Q: The target is a phosphoribosyl-ATP pyrophosphohydrolase from unclassified Caudoviricetes.

Target sequence: MINQDDIEAMRPRMPHEKVADFIVAFKGSLDPRLWISLIDEELAEYRAETFGTHNHLKELCDLLYVSTGLSLTVPEHIGMLMRDDEREKSLKQQGQVSRALEEGLQYYGEDVFMEAFARVHDSNMSKLDSNGNPILREDGKVMKGPNYKKPDLTDLLEKAA

Starting binder: MSYKSLFRKFLQLKFDFFDEFKKKYGDDDDDDDLSSDDINDLFFSFFGLPHYFFTNVTGFEPPF

Predicted starting complex, target first:
């Protein structure tokens, strides 16, 4: 018999639910300034990849991932503590992410992007070490552990465009 | 509401912010003249809509 709890468990998790699971599992930082710096890093990596390649699709998924992380860590009361220059930087940064997502979604397609994002999430969850512990850089960034599995998106590009 | 429909709405929040952002910042000459109030309005609109979507559309409450 299927009840309401079973129905919810059967629904795939949304991007914000996946990213929240990651933050909880890895005791990730709730400091929005870290997430802003991670978005800068991912924007640089995204721009370095050739459009239409599996690495570019992977970096596009990383942009949504870290952008969602920022959204989860900046409720109104935290945003009110940020300086105006920090908020302005974040606004401009999110504009760049939104432009990249819109362009990429038009090219790769919604179904391909949704599957790619799910695989990138699974890859991020594989960063735990053999004891189920995260490996954290001094600023709180989650680092790759010995069991890390790179996402494989190559089959998805045969269906793109 | 289906997962695909929810995913689309989540992305649409990002796209709607970009359209609103262009109205205020543009590719034009007005970027340097934004007041503190304009910055705050845009920022909290950008982050307020995702939090509304998380809690009121999907029923999700962050565990932190």

A: All structures and outcomes here are computed, not measured in experiments.

Q: What happens on changing the binder's leucine 6 to lysine, phenylalanine 18 to tryptophan, aspartate 41 to lysine and histidine 51 to phenylalanine?

A: The calculation disfavors this step and finds no reliable binding arrangement. In the starting design, Phe18 on the first helix lies against the target's Gly95, Ser98 and Arg99, while His51 on the second hydrogen-bonds to the target's backbone. Tryptophan may be too bulky, and phenylalanine cannot make those bonds, but neither is tested alone.

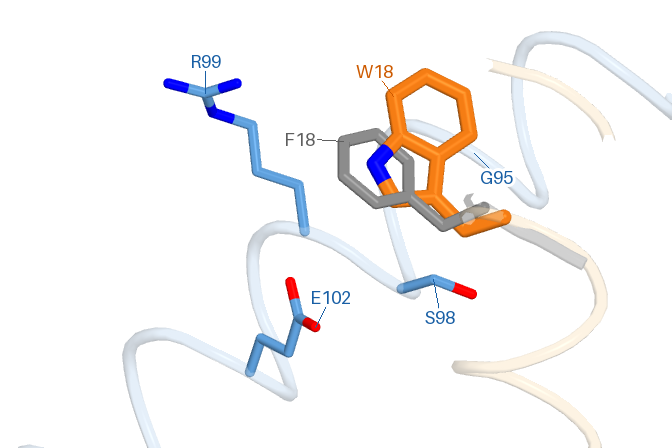
Phenylalanine 18 to tryptophan near target Gly95, Ser98 and Arg99, with the old side chain gray, the new one orange and target residues blue. Dashes in these pictures mark polar contacts in a single prediction; the text follows the consensus of the predictions, so the two can differ.

Q: And phenylalanine 7 to methionine, lysine 14 to arginine, phenylalanine 44 to leucine and phenylalanine 46 to leucine?

A: These are disfavored too, and the complex is uncertain. The replacements remove aromatic rings from both helices, including Phe7 against the target's Pro15, Phe113 and Met114. Methionine and leucine are still hydrophobic, but may not cover the same surfaces.

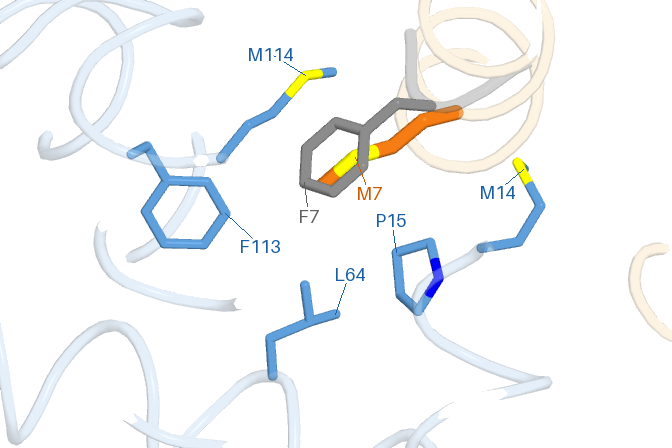
Phenylalanine 7 to methionine beside target Pro15, Phe113 and Met114.

Q: What about tyrosine 3 to phenylalanine, lysine 22 to arginine and aspartate 30 to valine?

A: The calculation strongly favors them, and this becomes the working design. Phe3, without tyrosine's hydroxyl, keeps its hold on the target's Pro12, Met14 and Met114. In the loop between the helices, Val30 reaches target Lys92, where aspartate had no lasting contact. Arg22 sits near target Arg99, a seemingly unhelpful pairing of positive charges. Added nonpolar contact may explain the gain, though no one replacement can be credited.

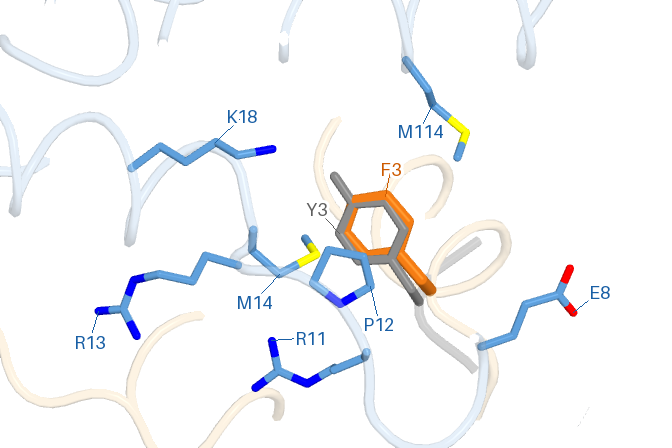
Tyrosine 3 to phenylalanine beside target Pro12, Met14 and Met114.

Q: With those carried forward, how do arginine 8 to valine, phenylalanine 15 to isoleucine and phenylalanine 54 to aspartate fare?

A: They are heavily disfavored. On the first helix, Val8 and Ile15 both fall short of the target's Leu105. On the second, Asp54 hydrogen-bonds to target His16 but gives up the ring's contact with target Leu72. The polar bond probably cannot repay the lost hydrophobic cover.

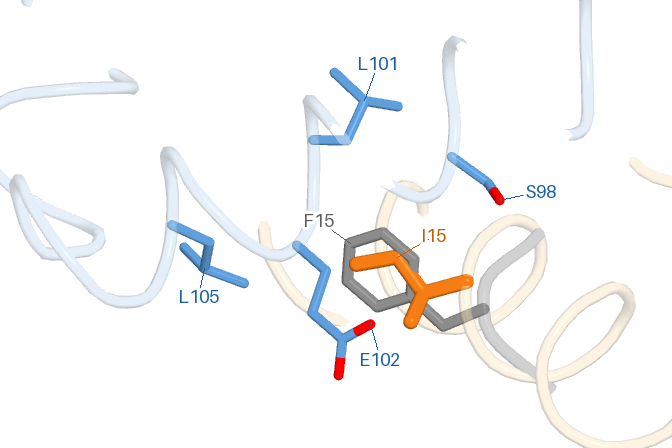
Phenylalanine 15 to isoleucine near target Leu101, Glu102 and Leu105.

Q: What does phenylalanine 44 to tyrosine do alone?

A: It is strongly disfavored. Phe44 rests against the target's Glu76, Gly79, Met80 and Arg87. Tyrosine adds hydrogen bonds to Arg87 and the backbone of Gly79 and Met80, but loses Glu76. Accommodating the hydroxyl may shift a well-seated ring, so extra hydrogen bonds need not mean a better design.

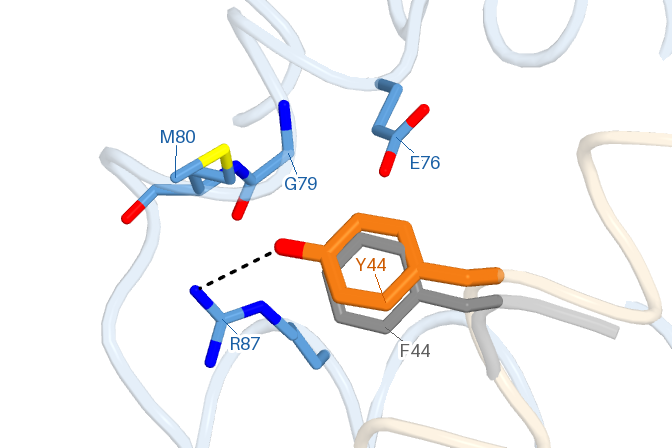
Phenylalanine 44 to tyrosine among target Glu76, Gly79, Met80 and Arg87.

Q: Next, leucine 6 to tyrosine, phenylalanine 18 to valine, aspartate 27 to asparagine and phenylalanine 44 to methionine?

A: The set is disfavored by a wide margin, with no dependable placement of the binder. Leu6 had touched the target's Arg11 and Met14, and the loop's Asp27 only grazed target Arg99. Losing the well-engaged rings at 18 and 44 is the likelier cause.

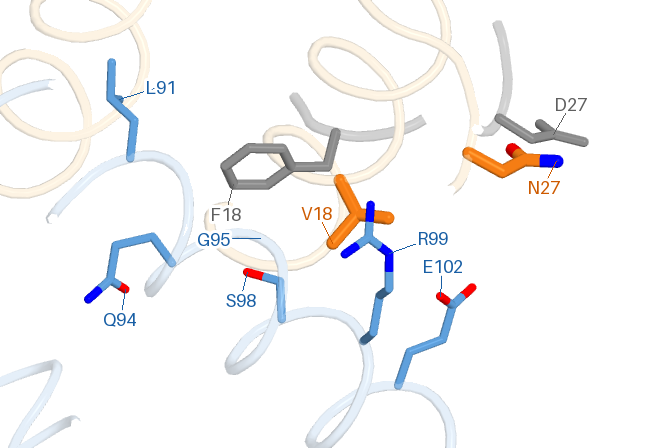
Phenylalanine 18 to valine and aspartate 27 to asparagine, with target Leu91, Gln94, Gly95, Ser98 and Arg99.

Q: And phenylalanine 15 to tryptophan, phenylalanine 43 to leucine and phenylalanine 46 to tyrosine?

A: Strongly disfavored, and the model cannot settle on a complex. Before the change, Phe15 covers the target's Leu101, Glu102 and Leu105, Phe43 its Gly79, Met82 and Arg87, and Phe46 its Leu91 and Gln94. Any of these fits could be upset by a different size or polarity.

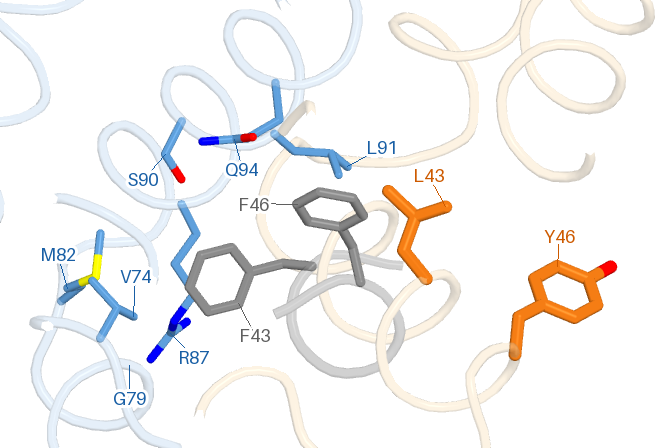
Phenylalanine 46 to tyrosine and phenylalanine 43 to leucine, overlaid on the earlier pose, near target Met82, Arg87, Leu91 and Gln94.

Q: What about just histidine 51 to arginine?

A: The calculation disfavors it sharply. His51 hydrogen-bonds to the backbone of target Ser71 and nestles against target Leu72 and Pro75, whereas arginine keeps no stable contact. A compact polar ring seems to suit this spot better than a long, charged chain.

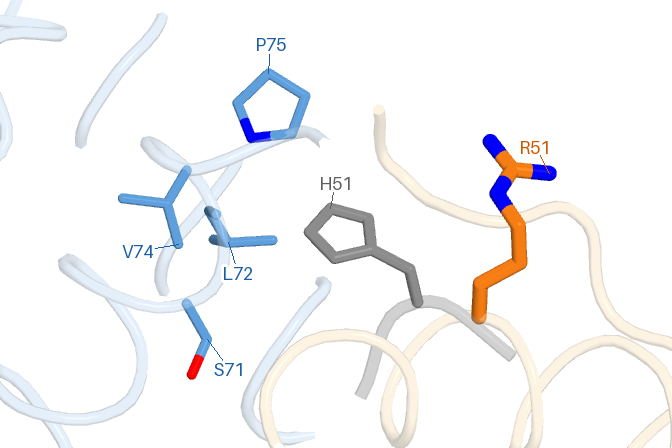
Histidine 51 to arginine beside target Ser71, Leu72, Val74 and Pro75.

Q: How about leucine 6 to arginine, phenylalanine 43 to leucine and phenylalanine 47 to leucine?

A: These are greatly disfavored, leaving no trustworthy arrangement. Phe47, a helical turn from Phe43, had touched the target's Leu70, Val74, Ser90 and Gln94. Shrinking both rings plausibly leaves this stretch underfilled.

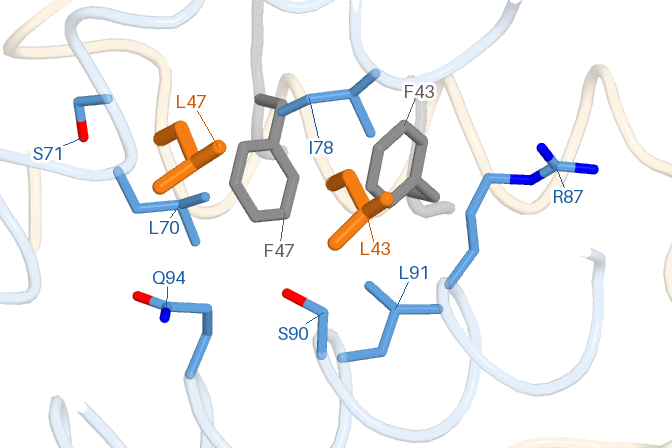
Phenylalanines 47 and 43 to leucine near target Leu70, Arg87, Ser90 and Gln94.

Q: Then phenylalanine 7 to histidine, leucine 11 to asparagine, leucine 42 to alanine and proline 63 to glutamine?

A: Again strongly disfavored, with the binder's position unresolved. Phe7 and Leu11 share a hydrophobic patch around the target's Phe113, and Pro63 in the tail meets target Val24. Polar side chains probably suit these surfaces poorly. Leu42 had only brushed target Leu91.

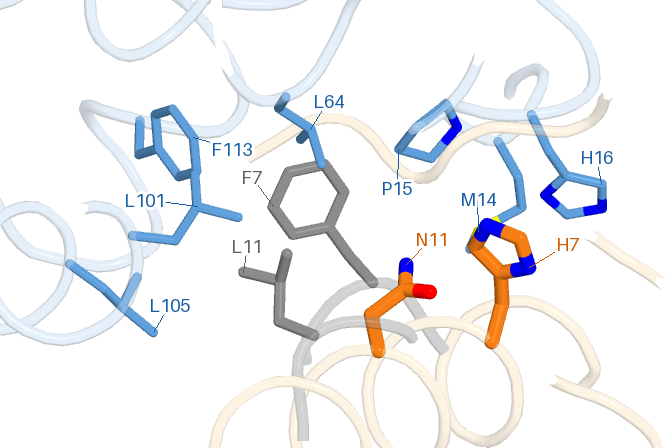
Phenylalanine 7 to histidine and leucine 11 to asparagine, overlaid on the earlier pose, near target Pro15, Leu64 and Phe113.

Q: What comes of phenylalanine 7 to valine, lysine 14 to phenylalanine, serine 36 to tyrosine and phenylalanine 44 to asparagine?

A: The calculation weighs heavily against them and yields no convincing complex. Lys14 and Ser36 hardly engage the target, so rings placed there may not compensate for removing the established ones at 7 and 44.

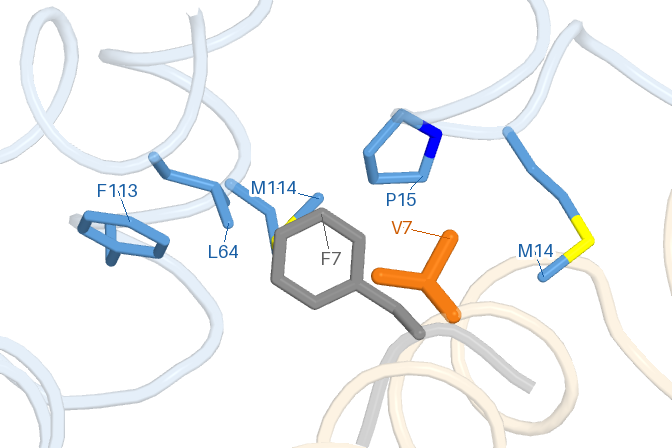
Phenylalanine 7 to valine near target Pro15, Phe113 and Met114.

Q: And phenylalanine 43 to leucine by itself?

A: Even alone it is strongly disfavored, and no reliable complex emerges. The broad ring against the target's Gly79, Met82 and Arg87 appears to need more than a hydrophobic substitute. This replacement could be enough to explain both earlier steps containing it.

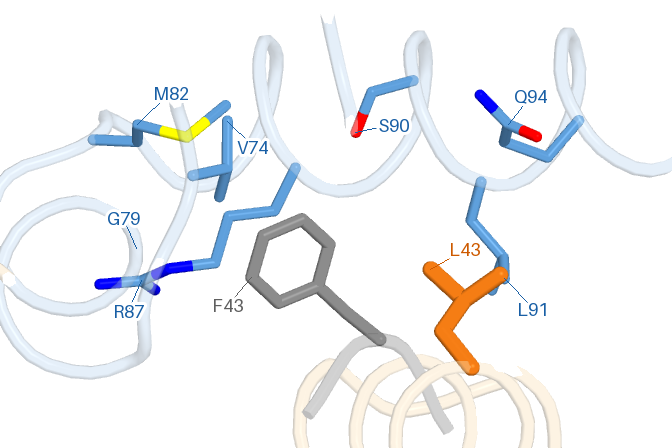
Phenylalanine 43 to leucine, overlaid on the earlier pose, near target Gly79, Met82 and Arg87.

Q: What about phenylalanine 18 to glutamine?

A: It is disfavored by a large margin. The ring spans the target's Leu91, Gln94, Gly95 and Ser98, while glutamine retains only Ser98. Glycine leaves an open patch on a helix, which phenylalanine seems well shaped to cover. New hydrogen bonds from the binder's Lys14 do not rescue the design.

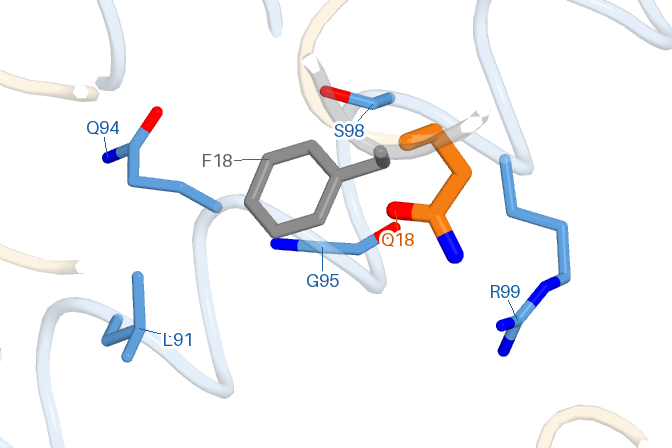
Phenylalanine 18 to glutamine beside target Leu91, Gln94, Gly95 and Ser98.

Q: And lysine 14 to glutamine?

A: This is favored, and joins the working design. Lysine skims the target's Gln94 and Ser98, and glutamine only Ser98, so direct contacts explain little. The binder's Phe15 and Phe54 gain contact with target Ser98 and Ser71, respectively. Removing a poorly paired charge may let the helices settle.

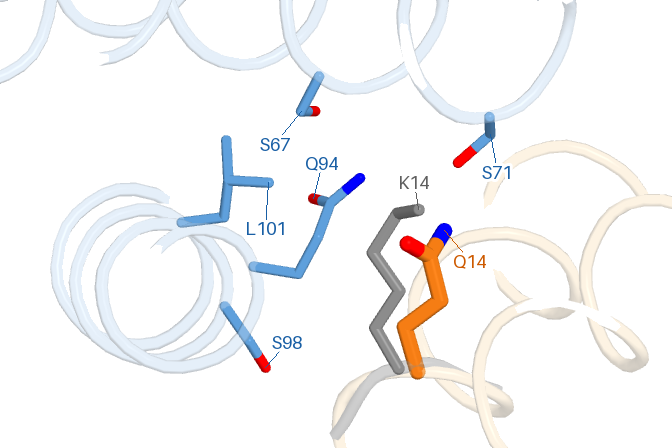
Lysine 14 to glutamine near target Gln94 and Ser98.

Q: From there, phenylalanine 3 to tyrosine, histidine 51 to phenylalanine and phenylalanine 60 to methionine?

A: The calculation strongly disfavors the combination. Tyr3 keeps only the target's Pro12, and Phe51 loses the backbone hydrogen bond and all stable contact. In the tail, Met60 leaves the target's His16, Glu17 and Ala20 for its Arg11. Each loss could contribute.

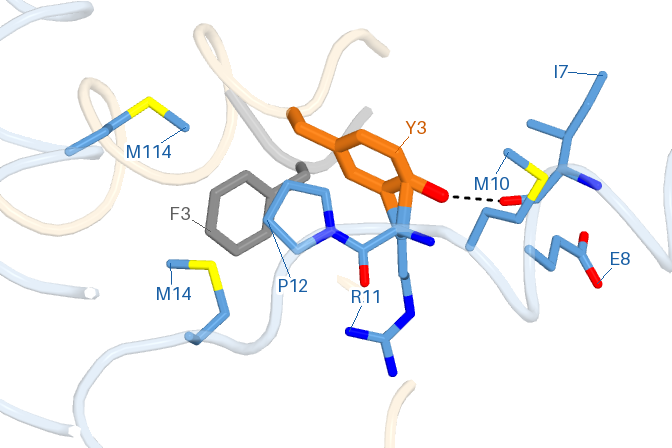
Phenylalanine 3 to tyrosine near target Pro12, Met14 and Met114.

Q: What about phenylalanine 3 to methionine, serine 36 to lysine and threonine 58 to alanine?

A: They are heavily disfavored. Lys36 forms a salt bridge with the target's Asp84, but Met3 loses target Arg13 and Met114, and Ala58 cannot keep threonine's hydrogen bond to target His16. The new charge pair apparently does not offset those losses.

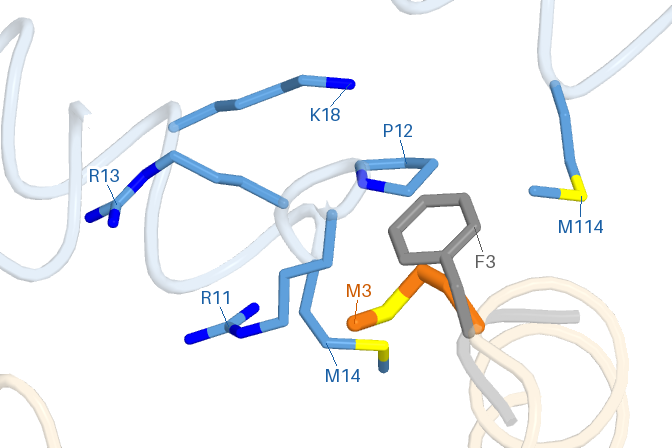
Phenylalanine 3 to methionine near target Pro12, Arg13, Met14 and Met114.

Q: And leucine 6 to lysine, aspartate 28 to valine, isoleucine 39 to valine and proline 50 to leucine?

A: This step is favored, and all four enter the working design. Lys6 and Val39 preserve contact with the target's Met14 and Glu88, respectively, while Leu50 only grazes target Ser71. In the loop, Val28 newly meets target Gly95 and Asp29 hydrogen-bonds to target Gln96, although Val30 leaves target Lys92. A better-seated loop may help, but the credit cannot be divided. Lys6, also present in the first step, is tolerated here.

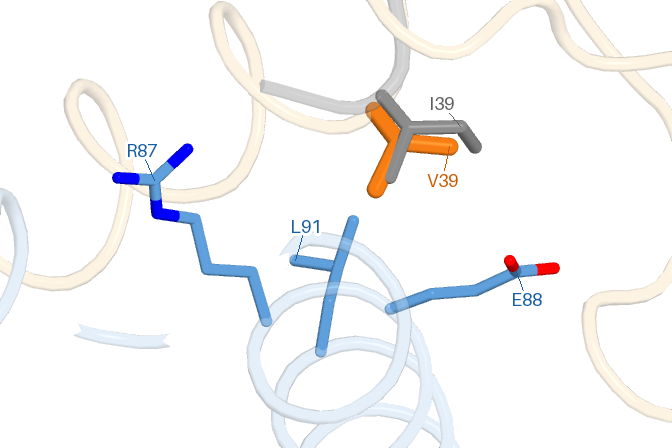
Isoleucine 39 to valine beside target Arg87, Glu88 and Leu91.

Q: What about phenylalanine 7 to leucine, phenylalanine 18 to proline, phenylalanine 44 to histidine and leucine 50 to lysine?

A: These are strongly disfavored. Leu7 loses the target's Phe113, His44 keeps only target Met80, and Pro18 loses contact and may distort its helix. A hydrogen bond from Lys50 to target Ser71 seems small compensation.

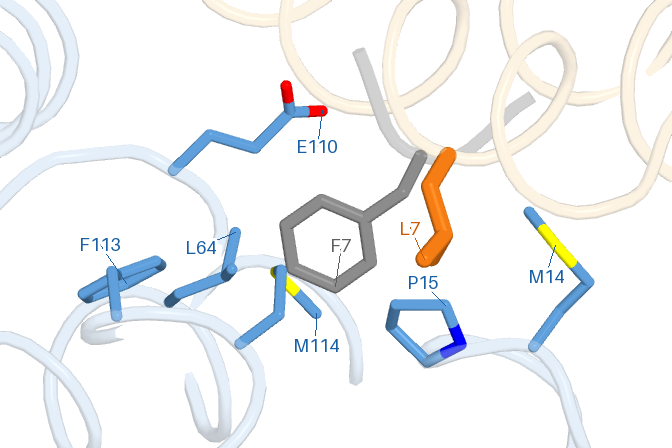
Phenylalanine 7 to leucine near target Pro15, Phe113 and Met114.

Q: Which design is best overall?

A: The working design with Phe3, Lys6, Gln14, Arg22, Val28, Val30, Val39 and Leu50. The calculation favors it strongly over the start and models its interface confidently.

Final binder: MSFKSKFRKFLQLQFDFFDEFRKKYGDVDVDDDLSSDDVNDLFFSFFGLLHYFFTNVTGFEPPF

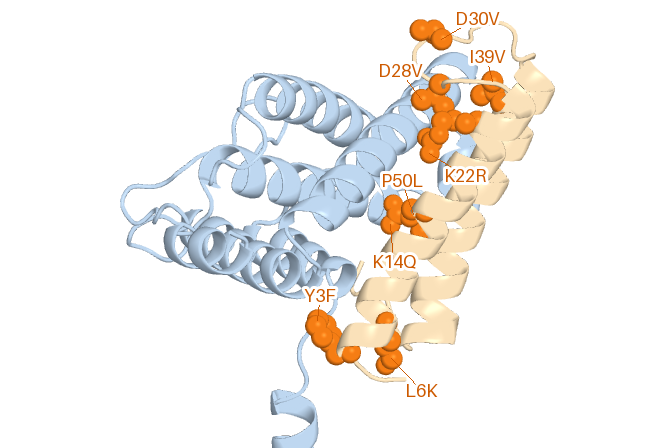
The final complex, with the target pale blue, the binder pale orange and side chains differing from the start as orange spheres.

Q: What does this target want from a binder?

A: The predictions favor a broad, phenylalanine-rich face. Single replacements give the clearest evidence: the binder's Phe18 over target Gly95, Phe43 and Phe44 around target Gly79 and Arg87, and His51 bonded to the target's backbone at Ser71. Neutral glutamine is preferred to lysine at binder position 14.

Combined steps suggest, less directly, keeping the binder's phenylalanines at 3, 7, 15, 47, 54 and 60, leucine at 11 and threonine at 58. Valines in place of loop aspartates 28 and 30 accompany gains, and positions 6, 39 and 50 tolerate change.

The predictions discourage shrinking the central rings, adding a hydroxyl at 44, and trading close nonpolar contact for an extra hydrogen bond or salt bridge.